Student: The target is a bacterial MarR family transcriptional regulator.
Target sequence: MEIDKVSLLILSILQESNATRPGTGMTLREIANEVNLSADRTYALITVSRKVWAMRDMGYVTSKLKTNKADMFYISAKGKEIREVLLSEE
Starting design, VH then VL: VH: EVQLVQSGAEVKKPGASVKVSCKASGYGSDGGQISWVRQAPGQRLEWMGYIAKLYGWKKYNEKFTGRVTITRDTSASTAYMELSSLRSEDTAVYYCARYTARIIGGRRIATDYWGQGTLVTVSS VL: DIQMTQSPSSLSASVGDRVTITCRASQDIDNYLNWYQQKPGKAPKLLLYYADSLQSGVPSRFSGSGSGTDYTLTISSLQPEDFATYFCQQRDNTPYTFGGGTKVEIK

Modelled complex:
């Protein structure tokens, strides 16, 4: 499966929270909190984190290490593109 | 080609609700993201929200949060927009539009189709 | 919300003229910008998407350019059927906001 439901929700959270540039990213904890406010059930931090990491490996999400050592994640151009395609899919 | 046919014009009193339908027909008519956009007389187009086929996800313009409901009946190829607690400033033409984006051969391809518009008049 | 500022609000031109319409976004929209044509009493028609990609069936006299916050629609040689109102729309983030429009009138 290329992009599952929770992964698509994560991309939407990043884009709608303006986590779209190196200076505007979100931490995994912030992402998981937003997922759990929006989803139909509660997901563990590790479950959300694994999906973020997988999407980073596929080029849909990018990370930048902050000074305080928490990685910050933001949606890539490729991530925006796949999200648009999936949300408009016939 | 895809055609979007909307329900007819409506006249409503303040405080009422209106539900506009948007029926899709034609080849490939059962997919895509359906958006609702309105245009008050002499005003710019205003995006109200969408419903995606995938997972039935919805997003609303916060301007309308609490008053707008967008739904889709995939078996009937029909989308609906309901706007409640109508005010005179809700007088507008309401459009449905289907937007599709794809990647073919590394190129972005987008298409859209628009309904004919539905005039909703809110007057006492 | 991403604000879209479109200019001019109206212009008068003759058949054959080159027409340029601009849109400025309140933030970088990463080329997620569409251009529409709307004639009185009709729904909008998509002309260009992703800033510079021409929709199928749209004449090649229409072109788009720009990046970041600043985008331009150009009609290289205005034709009688091009007298209409033109709108930009950003689709980078919801709400997918429209510009105020540019009415192109015959001189």
């Amino acid at each position: 499966m290329e992009i599952d439901k929770v992964s698509l929700l994560i991309l939407s959270i990043l884009q709608e929270s303006n986590a779209t540039r190196p200076g505007t990213g979100m931490t995994l904890r912030e992402i998981a909190n937003e997922v759990n406010l929006s989803a139909d059930r509660t997901y563990a931090l590790i479950t959300v984190s694994r999906k973020v990491w997988a999407m980073r490996d596929m080029g849909y999400v990018t990370s930048k290490l902050k000074t305080n050592k928490a990685d910050m994640f933001y949606i890539s151009a490729k991530g925006k593109e796949i999200r648009e395609v999936l949300l408009s899919e016939e | 080609e895809v055609q979007l046919v909307q329900s007819g014009a409506e006249v409503k009193k303040p405080g009422a609700s209106v539900k506009v339908s948007c029926k899709a027909s034609g080849y490939g008519s059962d997919g895509g993201q359906i958006s609702w956009v309105r245009q008050a007389p002499g005003q710019r187009l205003e995006w109200m929200g969408y419903i995606a086929k995938l997972y039935g996800w919805k997003k609303y313009n916060e301007k309308f949060t609490g008053r707008v409901t967008i739904t889709r009946d995939t078996s009937a190829s029909t989308a609906y927009m309901e706007l409640s607690s109508l005010r005179s400033e809700d007088t507008a033409v309401y459009y449905c539009a289907r937007y599709t984006a794809r990647i073919i051969g590394g190129r972005r391809i987008a298409t859209d189709y628009w309904g004919q518009g539905t005039l909703v008049t809110v007057s006492s | 919300d991403i604000q879209m500022t479109q200019s001019p609000s109206s212009l008068s031109a003759s058949v054959g003229d080159r027409v340029t319409i601009t849109c400025r976004a309140s933030q970088d929209i990463d080329n997620y910008l569409n251009w529409y044509q709307q004639k009185p009493g009709k729904a909008p028609k998509l002309l260009l998407y992703y800033a510079d990609s021409l929709q199928s069936g749209v004449p090649s006299r229409f072109s788009g350019s720009g990046s970041g916050t600043d985008y331009t629609l150009t009609i290289s040689s205005l034709q009688p059927e091009d007298f209409a109102t033109y709108f930009c729309q950003q689709r980078d983030n919801t709400p997918y906001t429209f510009g105020g429009g540019t009415k192109v009138e015959i001189k």
Every structure and outcome discussed here is computed from modelled complexes of target and binder, not measured in a laboratory.

Counting sequentially along each chain, the first design puts glutamate in place of Tyr55 in CDR-H2 of VH and tryptophan in place of Arg102 in CDR-H3. Tyr55 packs against the target's Lys5 and Leu8, and its side chain hydrogen-bonds to the backbone of Lys5. Arg102 only grazes the target's Val85. How does the pair rank against the starting design, which is the incumbent?

Tutor: It ranks far worse, so the starting design remains the incumbent. Neither new side chain settles into a reliable modelled position. Glutamate lacks the aromatic ring that tyrosine lays on Lys5 and Leu8, which may be part of the trouble, but the two mutations can't be separated.

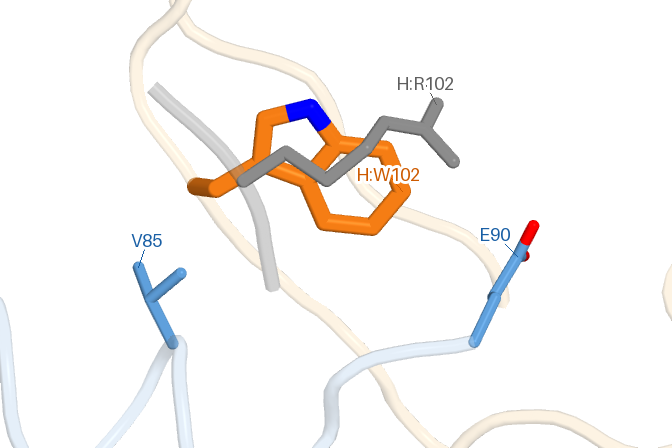
Tryptophan in place of Arg102 of VH, laid onto the earlier design's pose, with the old side chain gray, the new one orange, and the target's Val85 and Glu90 blue. These views use one predicted model apiece and draw its polar contacts as dashes; the description keeps to bonds found in a majority of the models.

Student: The next design also changes Tyr55 of VH, this time to leucine, and puts tyrosine in place of Arg98 in CDR-H3. Arg98 forms a salt bridge with the target's Glu90. What is predicted?

Tutor: The pair is predicted to be strongly deleterious, and the incumbent stands. Again the model can't place either replacement with confidence. Leucine is greasy but has neither ring nor hydroxyl, and tyrosine can't replace arginine's positive charge opposite Glu90. Either loss could matter.

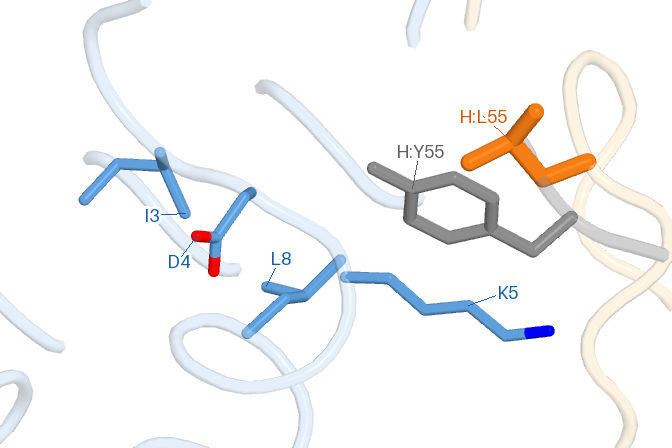
Leucine in place of Tyr55 of VH, laid onto the earlier design's pose, near the target's Ile3, Asp4, Lys5 and Leu8.

Student: Now phenylalanine goes in place of Trp57 in CDR-H2 of VH, and asparagine in place of Thr111 in CDR-H3. Trp57 packs on Lys5, Leu8 and Leu9 in a target helix, while Thr111 has no steady contact with the target. Where does this design land?

Tutor: It ranks better and becomes the incumbent. Phe57 keeps all three of tryptophan's contacts and adds the target's Leu87. Nearby, the Tyr55 side chain now hydrogen-bonds to the backbone of Ile3 instead of Lys5, and also packs on Asp4. A smaller aromatic ring may simply fit this greasy patch more easily. Asn111 still touches nothing steadily, though no variant tests it alone.

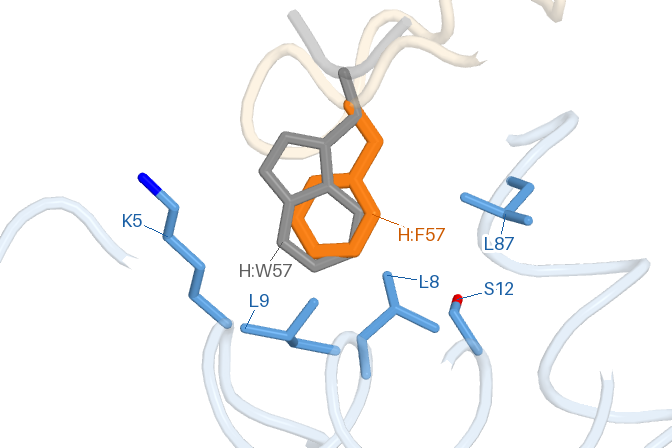
Phenylalanine in place of Trp57 of VH, near the target's Lys5, Leu8, Leu9, Ser12 and Leu87.

Student: Two more CDR-H2 mutations follow in VH: aspartate in place of Tyr50, which lightly touches the target's Glu16, Arg83 and Leu87, and phenylalanine in place of Lys53, which packs on Glu90 and hydrogen-bonds to its backbone. Does the ranking move?

Tutor: Yes, far downward, so the incumbent is kept. Neither new residue has a dependable modelled position. Charge offers a plausible reason: Asp50 brings a negative charge near Glu16, and Phe53 removes a positive one beside Glu90.

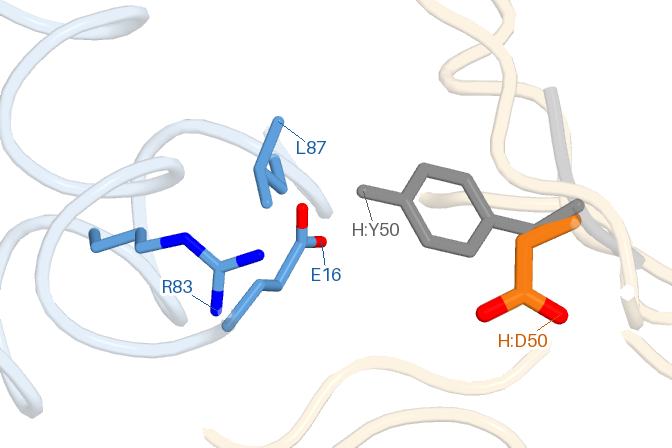
Aspartate in place of Tyr50 of VH, laid onto the earlier design's pose, near the target's Glu16, Arg83 and Leu87.

Student: This design puts proline in place of Phe57 of VH and alanine in place of Tyr99 in CDR-H3. Phe57 covers Lys5, Leu8, Leu9 and Leu87 of the target; Tyr99 packs on Glu84 and hydrogen-bonds to it. What happens?

Tutor: The design is predicted to bind far more weakly, and the incumbent holds. Both replacements are left without a trustworthy placement. Each mutation removes an aromatic side chain that was in contact with the target, which probably costs packing, but their shares of the loss are unknown.

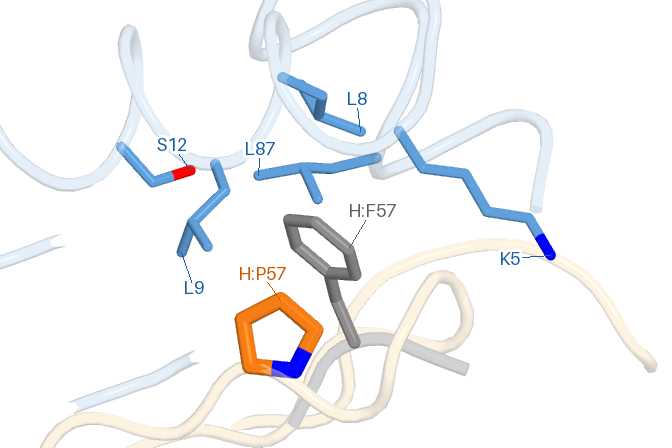
Proline in place of Phe57 of VH, near the target's Lys5, Leu8, Leu9, Ser12 and Leu87.

Student: Histidine now replaces Leu54 in CDR-H2 of VH, and phenylalanine replaces Tyr96 in CDR-L3 of VL. Leu54 packs on the target's Leu86, and Tyr96 brushes Arg83. How does this one fare?

Tutor: Far worse than the incumbent, which is retained. Neither new side chain holds a steady contact. The damage reaches CDR-H3 as well: Arg98 loses its salt bridge with Glu90, and Ala101 loses its packing on Glu84 and its backbone hydrogen bond to Ser88. Histidine is more polar than leucine, so it may suit the greasy contact with Leu86 poorly.

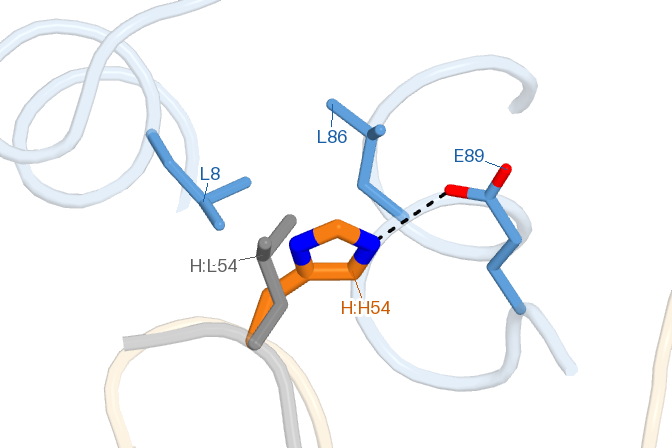
Histidine in place of Leu54 of VH, near the target's Leu8, Leu86 and Glu89.

Student: Next come leucine in place of Ala101 in CDR-H3 of VH and tyrosine in place of Asp92 in CDR-L3 of VL. Ala101 packs on Glu84 and hydrogen-bonds through its backbone to Ser88. Asp92 has a salt bridge with the target's Lys80 and a backbone hydrogen bond to Gln15. What is the verdict?

Tutor: Strongly deleterious, by prediction, and the incumbent is unchanged. The model places neither new residue convincingly. Leucine may be too bulky where alanine sits close to the target, while tyrosine has no negative charge to offer Lys80. Both explanations are open.

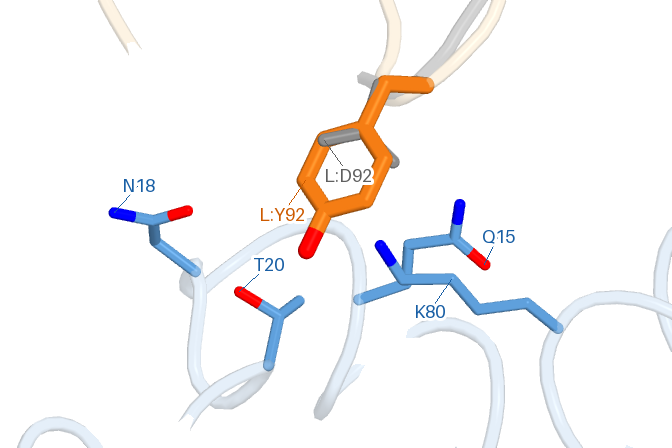
Tyrosine in place of Asp92 of VL, laid onto the earlier design's pose, near the target's Gln15, Asn18, Thr20 and Lys80.

Student: Asp92 of VL changes again, to arginine, alongside serine in place of Gly31 in CDR-H1 of VH. Gly31 skims the target's Glu89 and Glu90. Better or worse?

Tutor: Far worse; the incumbent carries on. No reliable position emerges for either residue. Arginine puts a positive charge where aspartate was paired with Lys80, so repulsion is a likely contributor. Serine's part can't be judged from this pair.

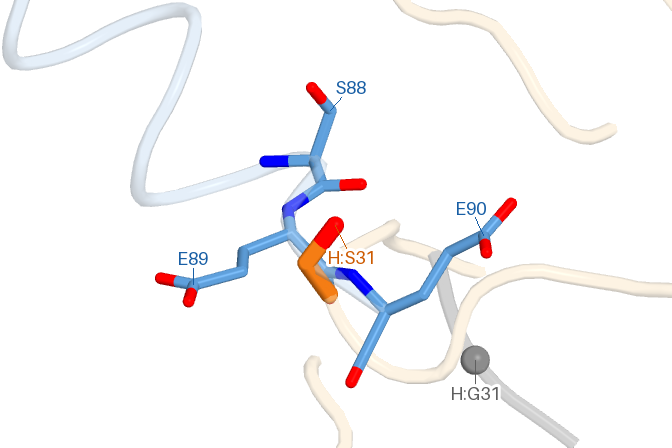
Serine in place of Gly31 of VH, laid onto the earlier design's pose, near the target's Ser88, Glu89 and Glu90.

Student: Here methionine takes the place of Leu54 of VH, with serine in place of Thr100 in CDR-H3. Leu54 still packs on Leu86, and Thr100 lightly touches Ser88 and Glu90. What do the predictions say?

Tutor: This design ranks far worse, leaving the incumbent in place. Yet Met54 still packs on Leu86 and adds Glu89, and Ser100 keeps threonine's light touches. The contacts don't explain so large a drop.

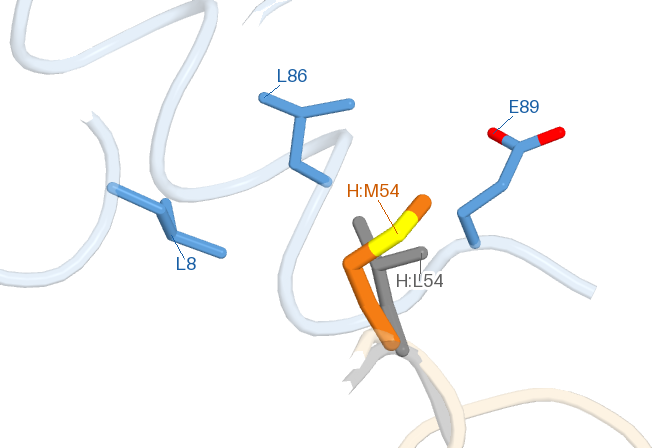
Methionine in place of Leu54 of VH, near the target's Leu8, Leu86 and Glu89.

Student: Glutamine now replaces Gly31 of VH, and lysine replaces Asn93 in CDR-L3 of VL. Gly31 barely reaches Glu89 and Glu90. Asn93 packs on Glu16, and its side chain hydrogen-bonds to the backbones of Gln15 and Glu16. Where does that leave the ranking?

Tutor: Roughly level: the pair is predicted to be neutral, and the incumbent is kept. Gln31 packs on Glu90, while Lys93 packs on Glu16 and Asn18 and hydrogen-bonds to Asn18. Asp92 and Thr94 of VL gain hydrogen bonds to Gln15 and Glu16, but Lys59 of VH loses its salt bridge with Glu16. Gains and losses may roughly cancel.

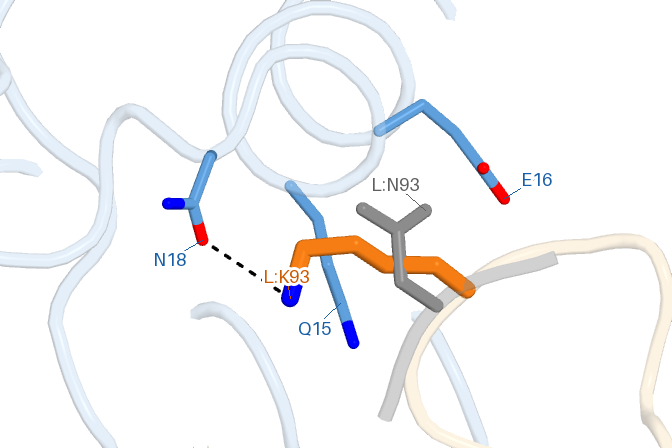
Lysine in place of Asn93 of VL, near the target's Gln15, Glu16 and Asn18.

Student: Back in CDR-H2 of VH, phenylalanine goes in place of Tyr50 and isoleucine in place of Tyr55. Tyr50 grazes Glu16, Arg83 and Leu87. Tyr55 packs on Asp4, Lys5 and Leu8 and hydrogen-bonds to the backbone of Ile3. What is the outcome?

Tutor: The design is predicted to bind more weakly, so it is not adopted. The whole pose shifts. Phe50 packs on Glu16, and Ile55 moves onto Leu8, Leu9 and Leu87, while Ala52 and Leu54 lose their packing on Leu87 and Leu86. Both mutations remove a tyrosine hydroxyl, and the hydrogen bond to Ile3 goes with one of them, a likely part of the cost.

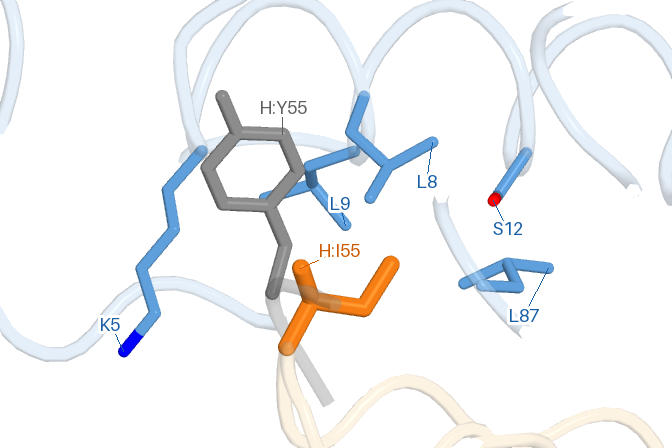
Isoleucine in place of Tyr55 of VH, with the old binder laid onto the new pose, near the target's Lys5, Leu8, Leu9, Ser12 and Leu87.

Student: Serine is tried again in place of Thr100 of VH, now with serine in place of Thr94 in CDR-L3 of VL. Thr100 has only light contact with Ser88 and Glu90, and Thr94 with Glu16. How does the pair rank?

Tutor: Better, and it becomes the incumbent. The Ser94 side chain hydrogen-bonds to the backbone of Glu16, and its own backbone to Asn18; Ser100 merely grazes Glu84 and Ser88. The pose shifts too: Tyr50 of VH now packs on Glu16 and hydrogen-bonds to Glu16 and Arg83, though Tyr55 gives up its bond to Ile3. The added polar contacts probably help, but the credit can't be divided.

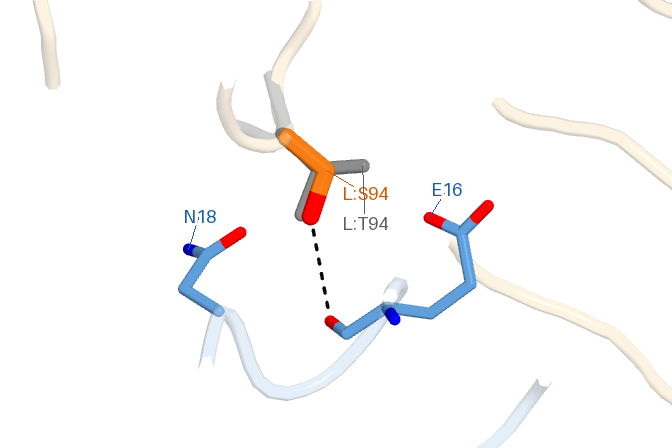
Serine in place of Thr94 of VL, with the old binder laid onto the new pose, near the target's Glu16 and Asn18.

Student: Two VH mutations come next: threonine in place of Asp30 in CDR-H1, which has no steady contact, and phenylalanine in place of Ser100, which barely meets Glu84 and Ser88. Does the incumbent survive?

Tutor: No. This design is predicted to be beneficial and takes over as the incumbent. The new contacts are slight, Thr30 brushing Glu90 and Phe100 brushing Ser88, so they explain little. Removing Asp30's negative charge near the acidic Glu90 may help.

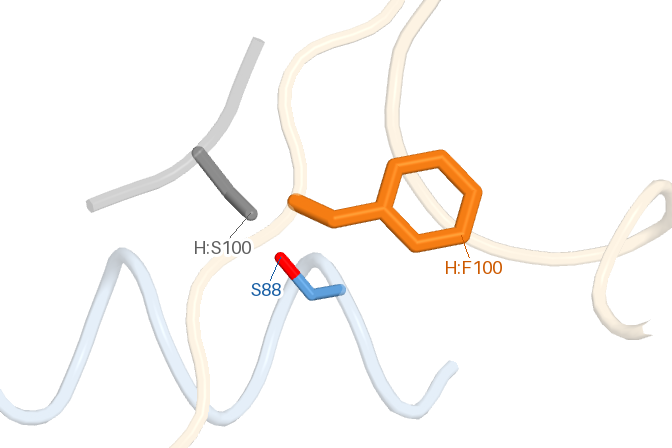
Phenylalanine in place of Ser100 of VH, with the old binder laid onto the new pose, near the target's Ser88.

Student: Tryptophan now returns in place of Phe57 of VH, with histidine in place of Arg108 in CDR-H3. Phe57 currently packs on Leu9, Ser12, Ile13 and Glu16; Arg108 packs on Glu81 and forms a salt bridge with Glu84. What follows?

Tutor: The pair ranks worse, and the incumbent stays. Trp57 keeps phenylalanine's contacts and adds Ser38, so more contact doesn't mean a better rank. His108 still packs on Glu81 but loses the salt bridge with Glu84, a plausible cost, and the Ser94 side chain of VL drops its hydrogen bond to Asn18.

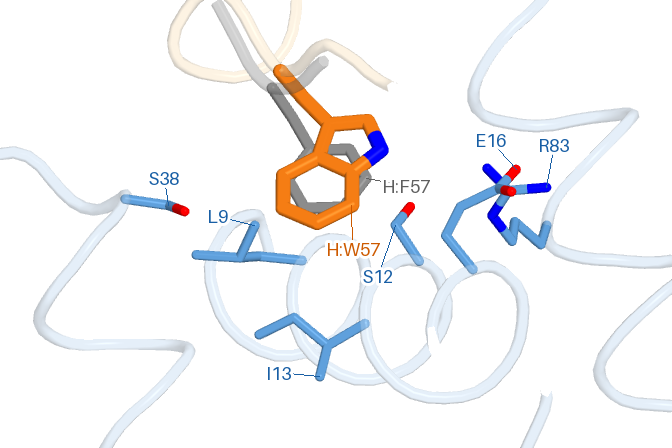
Tryptophan in place of Phe57 of VH, near the target's Leu9, Ser12, Ile13, Glu16, Ser38 and Arg83.

Student: Aspartate in place of Gly31 of VH is paired with alanine in place of Ser94 of VL. Gly31 lightly touches Ser88 and Glu90. Ser94 hydrogen-bonds to Asn18 through both backbone and side chain, and its side chain also bonds to the backbone of Glu16. What is predicted?

Tutor: Weaker predicted binding, so the incumbent remains. Asp31 finds no steady contact, and Ala94 keeps only the backbone hydrogen bond to Asn18. Arg98 of VH gains a hydrogen bond to the backbone of Ser88, evidently not enough to compensate. Losing serine's hydroxyl is a likely factor, though Asp31 may contribute.

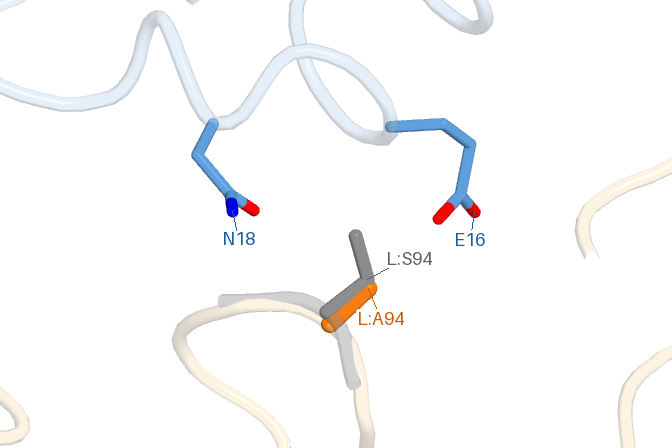
Alanine in place of Ser94 of VL, near the target's Glu16 and Asn18.

Student: In VH, leucine goes in place of Gly32 in CDR-H1 and methionine in place of Ala101 in CDR-H3. Gly32 skims Leu87, Ser88 and Glu90; Ala101 packs on Glu84 and Val85, with its backbone hydrogen-bonded to Ser88. How does this design compare?

Tutor: It ranks far worse and is dropped. Neither larger side chain gets a confident position in the model. Both mutations add bulk where a small residue lies against the target, so crowding is a reasonable suspicion, with no way to apportion it.

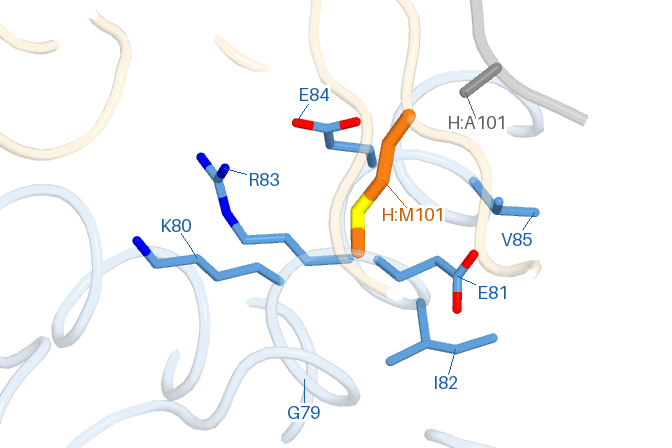
Methionine in place of Ala101 of VH, laid onto the earlier design's pose, near the target's Gly79, Lys80, Glu81, Ile82, Arg83, Glu84 and Val85.

Student: Which design is the overall best, then?

Tutor: The one carrying Thr30, Phe57, Phe100 and Asn111 in VH and Ser94 in VL. It ranks far better than the starting design.
Final design, VH then VL: VH: EVQLVQSGAEVKKPGASVKVSCKASGYGSTGGQISWVRQAPGQRLEWMGYIAKLYGFKKYNEKFTGRVTITRDTSASTAYMELSSLRSEDTAVYYCARYFARIIGGRRIANDYWGQGTLVTVSS VL: DIQMTQSPSSLSASVGDRVTITCRASQDIDNYLNWYQQKPGKAPKLLLYYADSLQSGVPSRFSGSGSGTDYTLTISSLQPEDFATYFCQQRDNSPYTFGGGTKVEIK

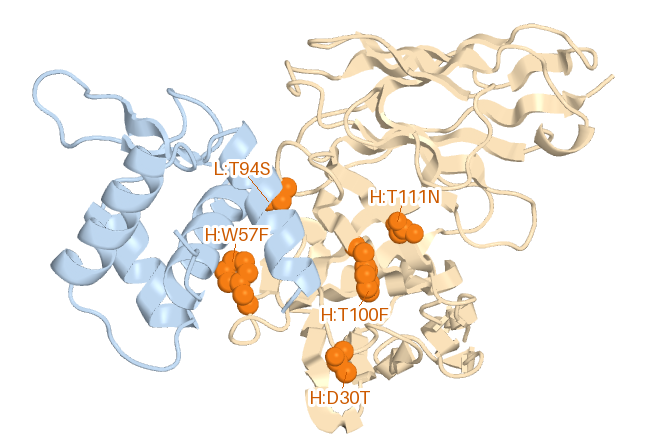
The whole final complex, with the target pale blue, the binder pale orange, and the side chains that differ from the start shown as orange spheres.

Student: What does this target want from a binder?

Tutor: The predictions favor a greasy, aromatic CDR-H2 in VH. Phe57 covers Leu9, Ser12 and Ile13; tryptophan ranks lower in both comparisons and proline far lower, always with a second mutation present. Tyrosine is favored at 55, where glutamate, leucine and isoleucine all sit in losing designs, and at 50, where it packs on Glu16 and bonds to it and Arg83. Leucine is favored at 54, over histidine or methionine.

Charge should complement the target. Its acidic Glu81, Glu84 and Glu90 suit basic residues such as Arg108 and Lys53 of VH, while Lys80 and Arg21 suit Asp92 of VL, where tyrosine and arginine both accompany large losses. Extra acid in CDR-H1 near Glu90 looks unwise, though that evidence is confounded.

CDR-H3 needs a small residue at 101, since leucine and methionine both appear in far worse designs. In VL, a small hydroxyl-bearing serine at 94 suits Glu16 and Asn18. Because every design pairs two mutations, these are leanings rather than proofs, and whether any of these designs really binds is unknown.